Mutating a minibinder against a plant SKP1-like protein

The target is an SKP1-like protein from Mesangiospermae: MSSTRKITLKSSDGETFEIDEVVAMESQTIKHVIEAGCVDDAGIPLLQVTRNILAKVIEYCKKHVEATSSEEKPSEDALNAWDTEFLKVDPYTLMKLTLAANYLNIKNLYDLTCKTIADMMKNKPPEEIRETFNIVNDYTPEEEAEVRQEHYQAFQWL

The starting binder, our first template: NKEEKKELAEQAEWIFEVLFILVFQLGLSKSERKKVKLEIKKKFKKYIKKLAKAYKKGDEDEFADVLIEVLKGAFEVIPELQKKRLKRNR

Modelled complex:
């Protein structure tokens, strides 16, 4: 009989998610909690992951658990295409997913999000990166000059 | 030469500035960002040296690999910095 044990996760903002244990096991952090027997009726609280981010993390984990099922597993290219589409999100969500993947020790998601961020930054000047990531430059010209001097001094050894 | 070294330092500067903005700019004032930025510069100095070397060589694959290392290091520090900030604000 196949296991259908359910694990309850609770986001930092109080939403509960009930998922299959095999999906939860994609997180090494959650896996260790389950294996230690530290799961009670309230579920596993995830104090650093909000509901919207947790929902996205669960979606990723479900897809990748399904992909390792042998009967209708997608090709490697099809799964890579799904991953690419999955990460077409606003940059703030991408950064929060990276933090969540690190917090939950989901190595493949963490590597993927870091690579996606690095690819977005490649060959771009700072102003274009600020625009891409929706970052407001709130320094005065004088403050900006001071920061540049500090950065230049820190890197003179190059 | 002097000009090449200056250009390399400017490239290293923008990488660090963007990393700081992306991963450490959660609810911090300008003065707090300046203080934390200086502390983090010391921690990430060796990574920025690696980035500058890869940039000088023109090796895009090495540059991306080192940048991923820097991002991972930065994202690992955020929970610690947020925890310390919350204690200070109590």
């Amino acid at each position: 009989m196949s296991s259908t044990r359910k694990i309850t996760l609770k986001s930092s903002d109080g939403e509960t998610f009930e998922i299959d244990e095999v999906v939860a096991m994609e997180s090494q952090t959650i896996k260790h909690v389950i294996e230690a027997g530290c799961v009670d009726d309230a579920g596993i609280p995830l104090l650093q992951v909000t509901r919207n981010i947790l929902a996205k993390v669960i979606e990723y984990c479900k897809k990748h658990v399904e992909a390792t099922s042998s009967e209708e597993k997608p090709s490697e290219d099809a799964l890579n295409a799904w991953d690419t589409e999955f990460l077409k999100v606003d940059p703030y969500t991408l950064m929060k997913l990276t933090l969540a993947a690190n917090y939950l020790n989901i190595k493949n998601l963490y590597d993927l999000t870091c690579k996606t961020i690095a690819d977005m930054m490649k060959n771009k000047p700072p102003e274009e990166i600020r625009e891409t990531f929706n970052i407001v430059n709130d320094y005065t010209p004088e403050e900006e000059a001071e920061v540049r001097q500090e950065h230049y001094q820190a890197f003179q050894w190059l | 030469n002097k000009e090449e070294k200056k250009e390399l330092a400017e490239q290293a500067e923008w990488i660090f500035e963007v990393l700081f903005i992306l991963v450490f700019q959660l609810g911090l004032s300008k003065s707090e960002r300046k203080k934390v930025k200086l502390e983090i510069k010391k921690k990430f100095k060796k990574y920025i040296k690696k980035l500058a070397k890869a940039y000088k060589k023109g090796d895009e694959d090495e540059f991306a690999d080192v940048l991923i290392e820097v991002l991972k290091g930065a994202f690992e520090v955020i929970p610690e910095l947020q925890k310390k900030r919350l204690k200070r604000n109590r």

All structures and binding outcomes here come from computed predictions, and none from measurement.

What happens to binding when the binder takes E17D, A52L and L67H? It likely stays put. The shorter D17 keeps the salt bridge to target R130. L52 loses target L158, H67 loses target A118 and M121, and the pose shifts. New packing of binder W14 and I21 on target M121 may compensate.

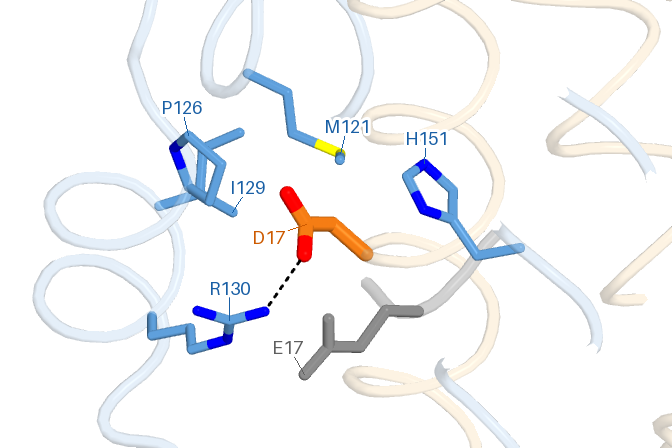
E17D near target P126, R130 and H151, with the old side chain gray, the new one orange and target residues blue. Here and below, any dashes link polar atoms that lie close in one sampled model; the discussion ignores those that don't recur across predictions.

E17M, K30M and E60S: keep or toss? Predicted binding is about the same, so the template stands. M17 trades the salt bridge to target R130 for packing on Y139 and E144. M30 gives up target D138, Y139 and E143, while position 60 remains peripheral. Neither lost salt bridge seems essential.

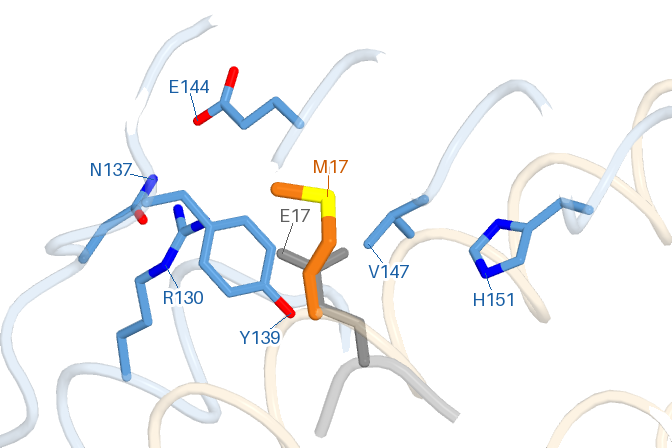
E17M with target R130, Y139 and E144.

How do V18Q, K45W and L71V change affinity? They probably leave it unchanged, and are not retained. Polar Q18 moves from target M121 and I129 to P126, and W45 from target W157 to A154. V71 holds target I117 and A118 and adds C114, so a smaller hydrophobic residue appears to fit there.

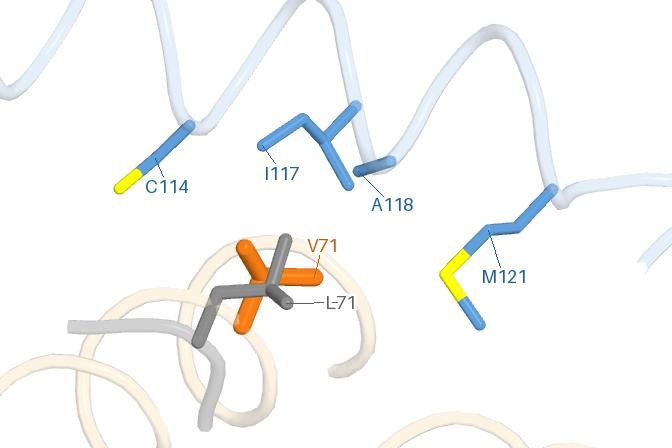
L71V with target C114, I117 and A118.

What becomes of binding with E13K, I48M and E76I? It likely drops sharply, and the candidate is discarded. In the template, E13 hydrogen-bonds to target H151, I48 rests on target F155, and E76 only grazes the target. The candidate has no reliable pose. Reversing the charge near target R148 may hurt, but no mutation can be singled out.

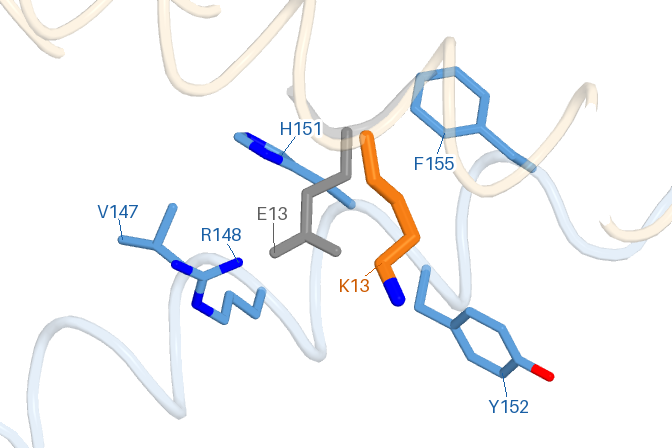
E13K with target R148, H151 and F155.

Are E13D, L22I and L67R worth keeping? Predicted binding hardly moves, so the template stays. D13, still acidic, preserves the hydrogen bond to target H151. I22 withdraws from target M121 and F133 and just brushes M95, while R67 leaves target A118 and M121. Binder W14 and I21 reach M121 and F133, perhaps filling in.

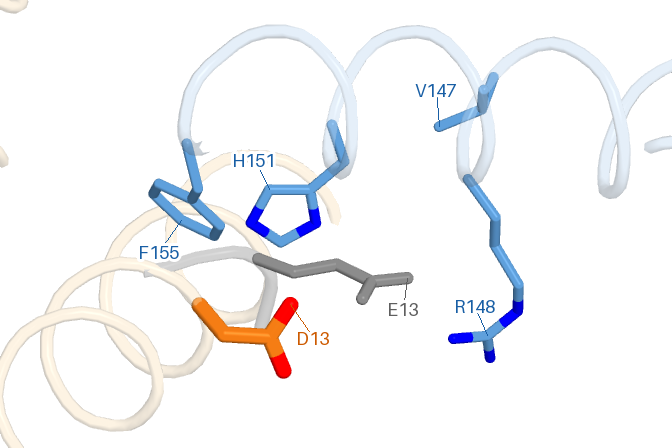
E13D with target R148 and H151.

What do L22A, K37R and L38P do to affinity? They probably raise it greatly, and this candidate becomes the template. Small A22 sits on target I135 in place of M95, M121 and F133. R37 turns a marginal position into a salt bridge with target E150. P38 makes no lasting contact, though proline may bend its helix. Binder W14 also gains target V147 and H151. Less bulk and a new charge pair may together seat the binder better.

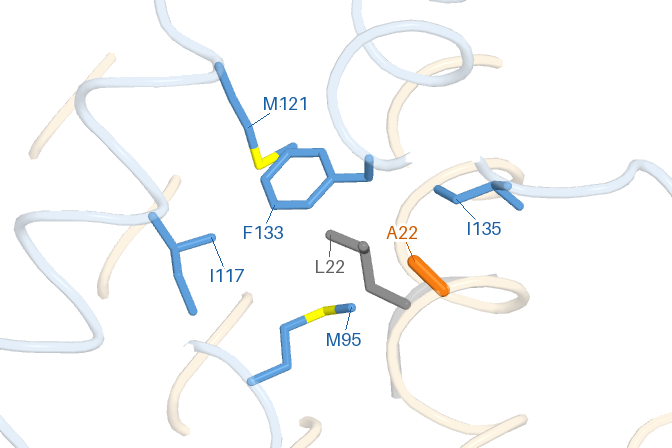
L22A with target M95, M121, F133 and I135.

What happens to binding in the K6R, R37H variant? It likely goes down, so both are dropped. R6 loses the packing K6 had on target Y152 and F155. H37 touches target V147 and hydrogen-bonds to E150, but histidine is mostly uncharged and the salt bridge disappears. Either loss could account for the decline.

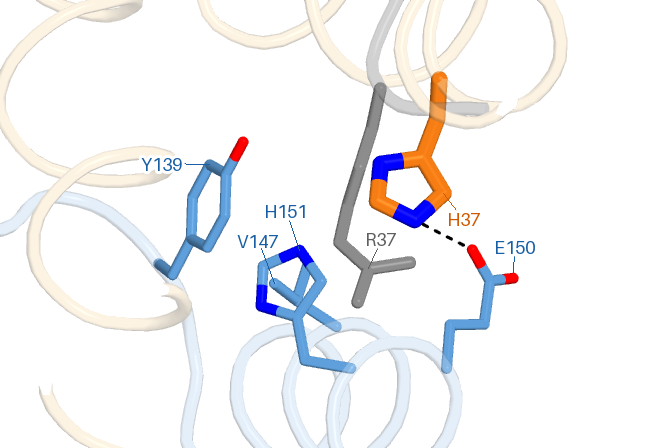
R37H with target V147 and E150.

E60T, L67M and K72W: keep or toss? Toss; predicted binding worsens. T60 adds target K122 to its contact with N123, while M67 loses K122 but holds A118 and M121. W72 still lies on target Y110 and C114 and removes a like charge near K107, but forfeits the salt bridge to D111. Binder E76 also loses target Y110, suggesting that tryptophan disturbs this polar patch.

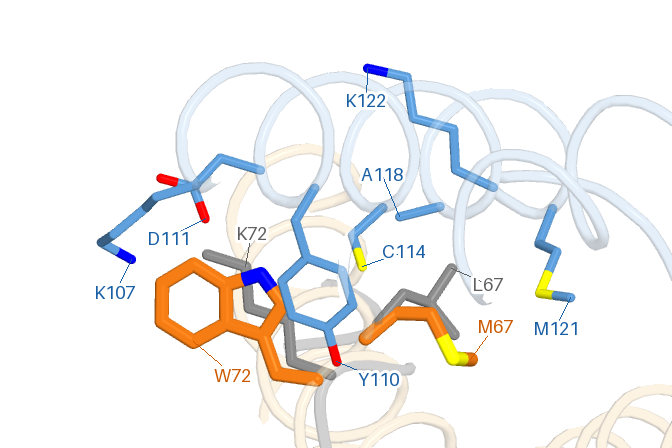
K72W and L67M with target Y110, D111, A118 and M121.

How do V23I, K45R and E60Q affect affinity? They probably raise it, and all enter the template. I23 only skims target M95, and position 45 has no stable contact before or after. Q60 keeps its packing on target N123 and adds a hydrogen bond to that residue's backbone. Glutamine's amide can donate such a bond where glutamate cannot, a plausible source of the gain.

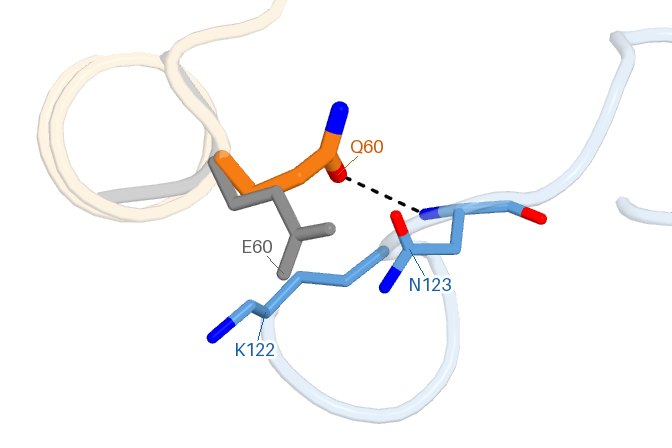
E60Q with target K122 and N123.

Where does binding go with I15L and L67I? It likely goes up, and both are carried forward. L15 packs on target I129, which isoleucine scarcely reached, so leucine's shape may suit this hydrophobic spot. I67 meets target A118 and M121 just as leucine did, leaving its contribution unclear.

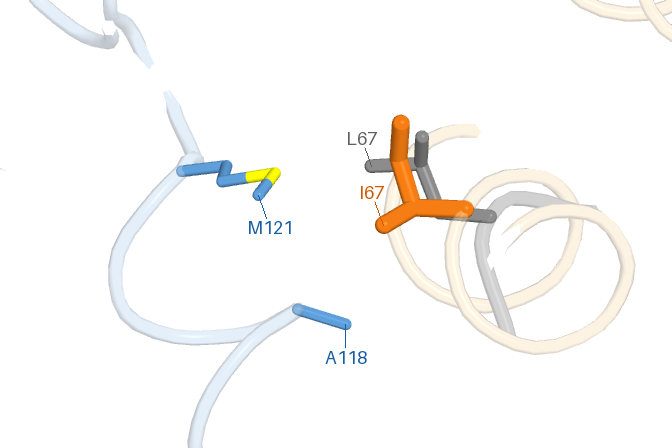
L67I with target A118 and M121.

Should E10L and V18L be kept? Yes; predicted binding improves, and the template takes both. L10 packs on target H151, where glutamate made no consistent contact. L18 retains target P126 and R130 and, being longer than valine, reaches I135. The extra buried nonpolar surface probably helps.

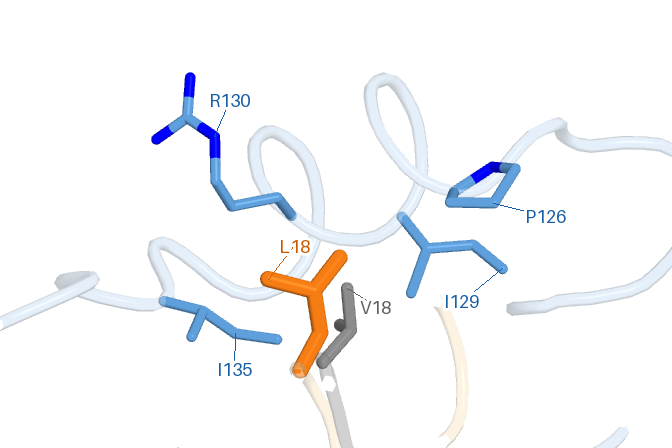
V18L with target P126, R130 and I135.

How do L19A and K41R change affinity? They probably lower it steeply, so the template stays. A19 is too short to keep leucine's contact with target M121. R41 retains the salt bridge to target E150 and adds another to E146, but the pose shifts, and binder K6 and L10 come away from target Y152, F155 and H151. The added charge pairing apparently cannot repay the lost packing.

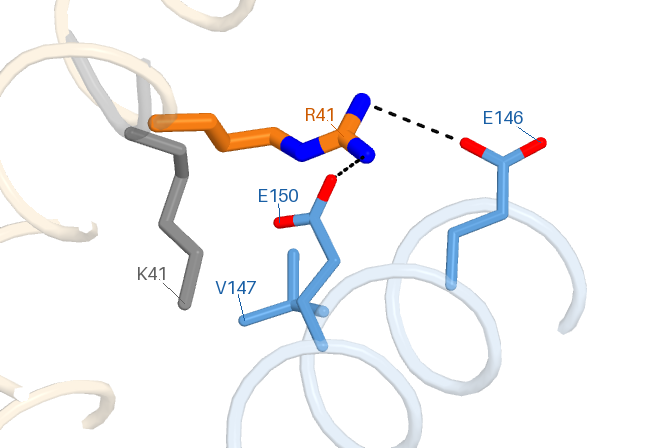
K41R with target E146, V147 and E150, the old binder overlaid on the new pose.

What happens to binding with F63D, I68Q and Q82L? It likely falls a long way, and none is retained. D63 abandons the aromatic ring's packing on target M121 and K122. Q68 keeps target C114 and K115 but loses A118, and L82 cannot make glutamine's hydrogen bond to target Y103. Polar groups replace nonpolar packing and a nonpolar group replaces a hydrogen bond, and any of these mismatches could be costly.

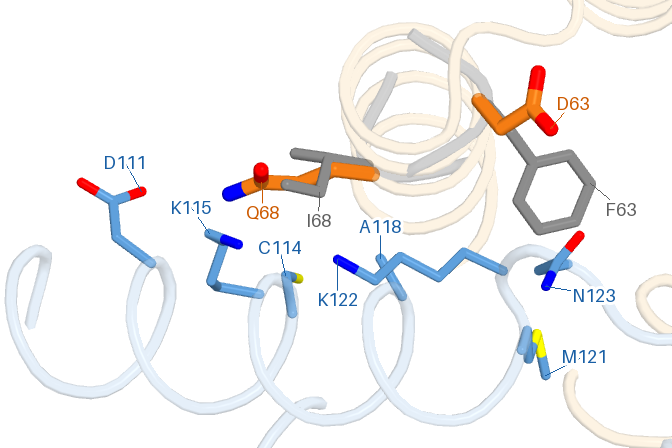
I68Q and F63D with target C114, A118, M121 and K122.

I21N and I48L: keep or toss? Toss; binding is expected to weaken. I21 lay against target N137 and Y139, whereas N21 hydrogen-bonds to Y139 but loses N137. L48, previously out of contact, just grazes target W157. Binder K6, W14 and L15 also shed contacts, so the new hydrogen bond may be a poor exchange for isoleucine's fit.

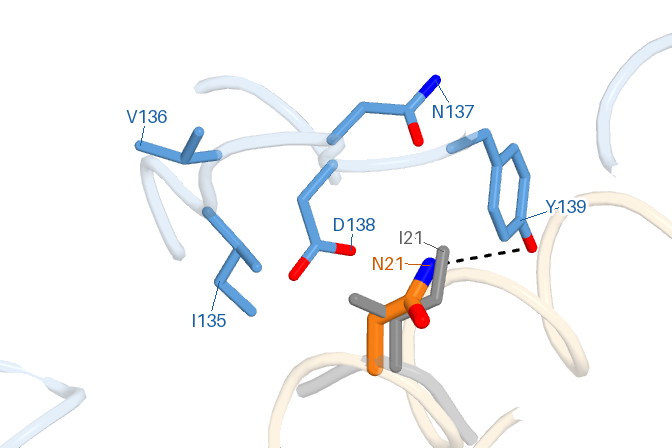
I21N with target N137 and Y139.

What do L26V and Q82R do to affinity? They probably cut it sharply, and the template stands. The shorter V26 keeps target Y92 but trades M95 for K96. R82 swaps the hydrogen bond to target Y103 for one to target Q48 and brings a positive charge near K96. Both candidates that replace Q82 lose Y103 and fare far worse, which hints that this bond matters, although neither tests it alone.

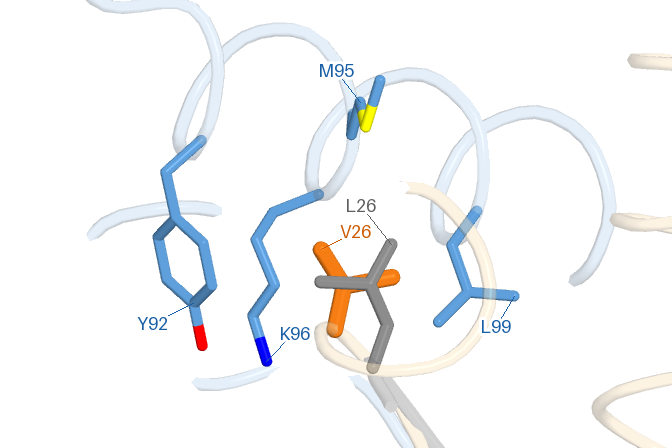
L26V with target Y92, M95 and K96.

The best design is the template reached with E10L and V18L, predicted to bind far better than the start, with a confidently modelled interface. It carries E10L, I15L, V18L, L22A, V23I, K37R, L38P, K45R, E60Q and L67I.

Its sequence is: NKEEKKELALQAEWLFELLFIAIFQLGLSKSERKKVRPEIKKKFRKYIKKLAKAYKKGDQDEFADVIIEVLKGAFEVIPELQKKRLKRNR

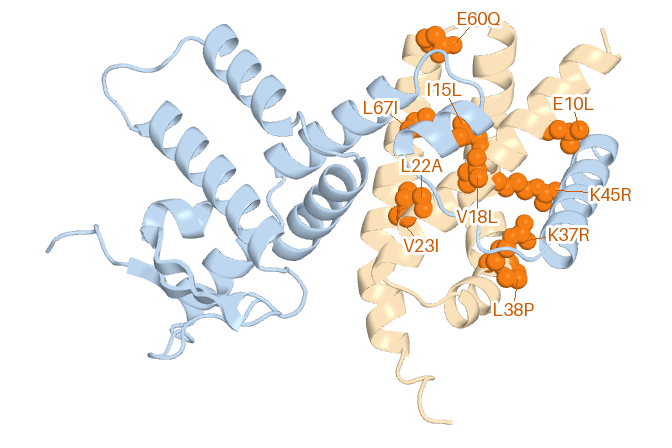
The final complex, with the target pale blue, the binder pale orange and side chains that differ from the start as orange spheres.

What does this target want from a binder? Since mutations came in groups, preferences at single positions are inferences. The predictions favor a broad hydrophobic face. On the binder's first helix, L15, L18 and L19 cover target P126, I129, I135 and M121, with a small A22 and a longer L26 against M95. Binder I21 lies on target Y139, L10 on H151, and K6 on Y152 and F155. On the third helix, F63, I67, I68 and L71 cover the target from C114 to K122, while F75 meets M95, L99 and Y110.

Around this face, the predictions favor matched polar groups: positive binder residues at 37 and 41 for target E150, lysine at 72 for D111, acids at 13 and 17 near H151, and glutamines at 60 and 82 for the N123 backbone and Y103. They argue against shrinking binder positions 19 or 26, making 21, 63 or 68 polar, removing the charge at 37 or 72, and placing a positive charge at 13 or 82. An extra salt bridge or hydrogen bond appears not to be worth disrupted packing.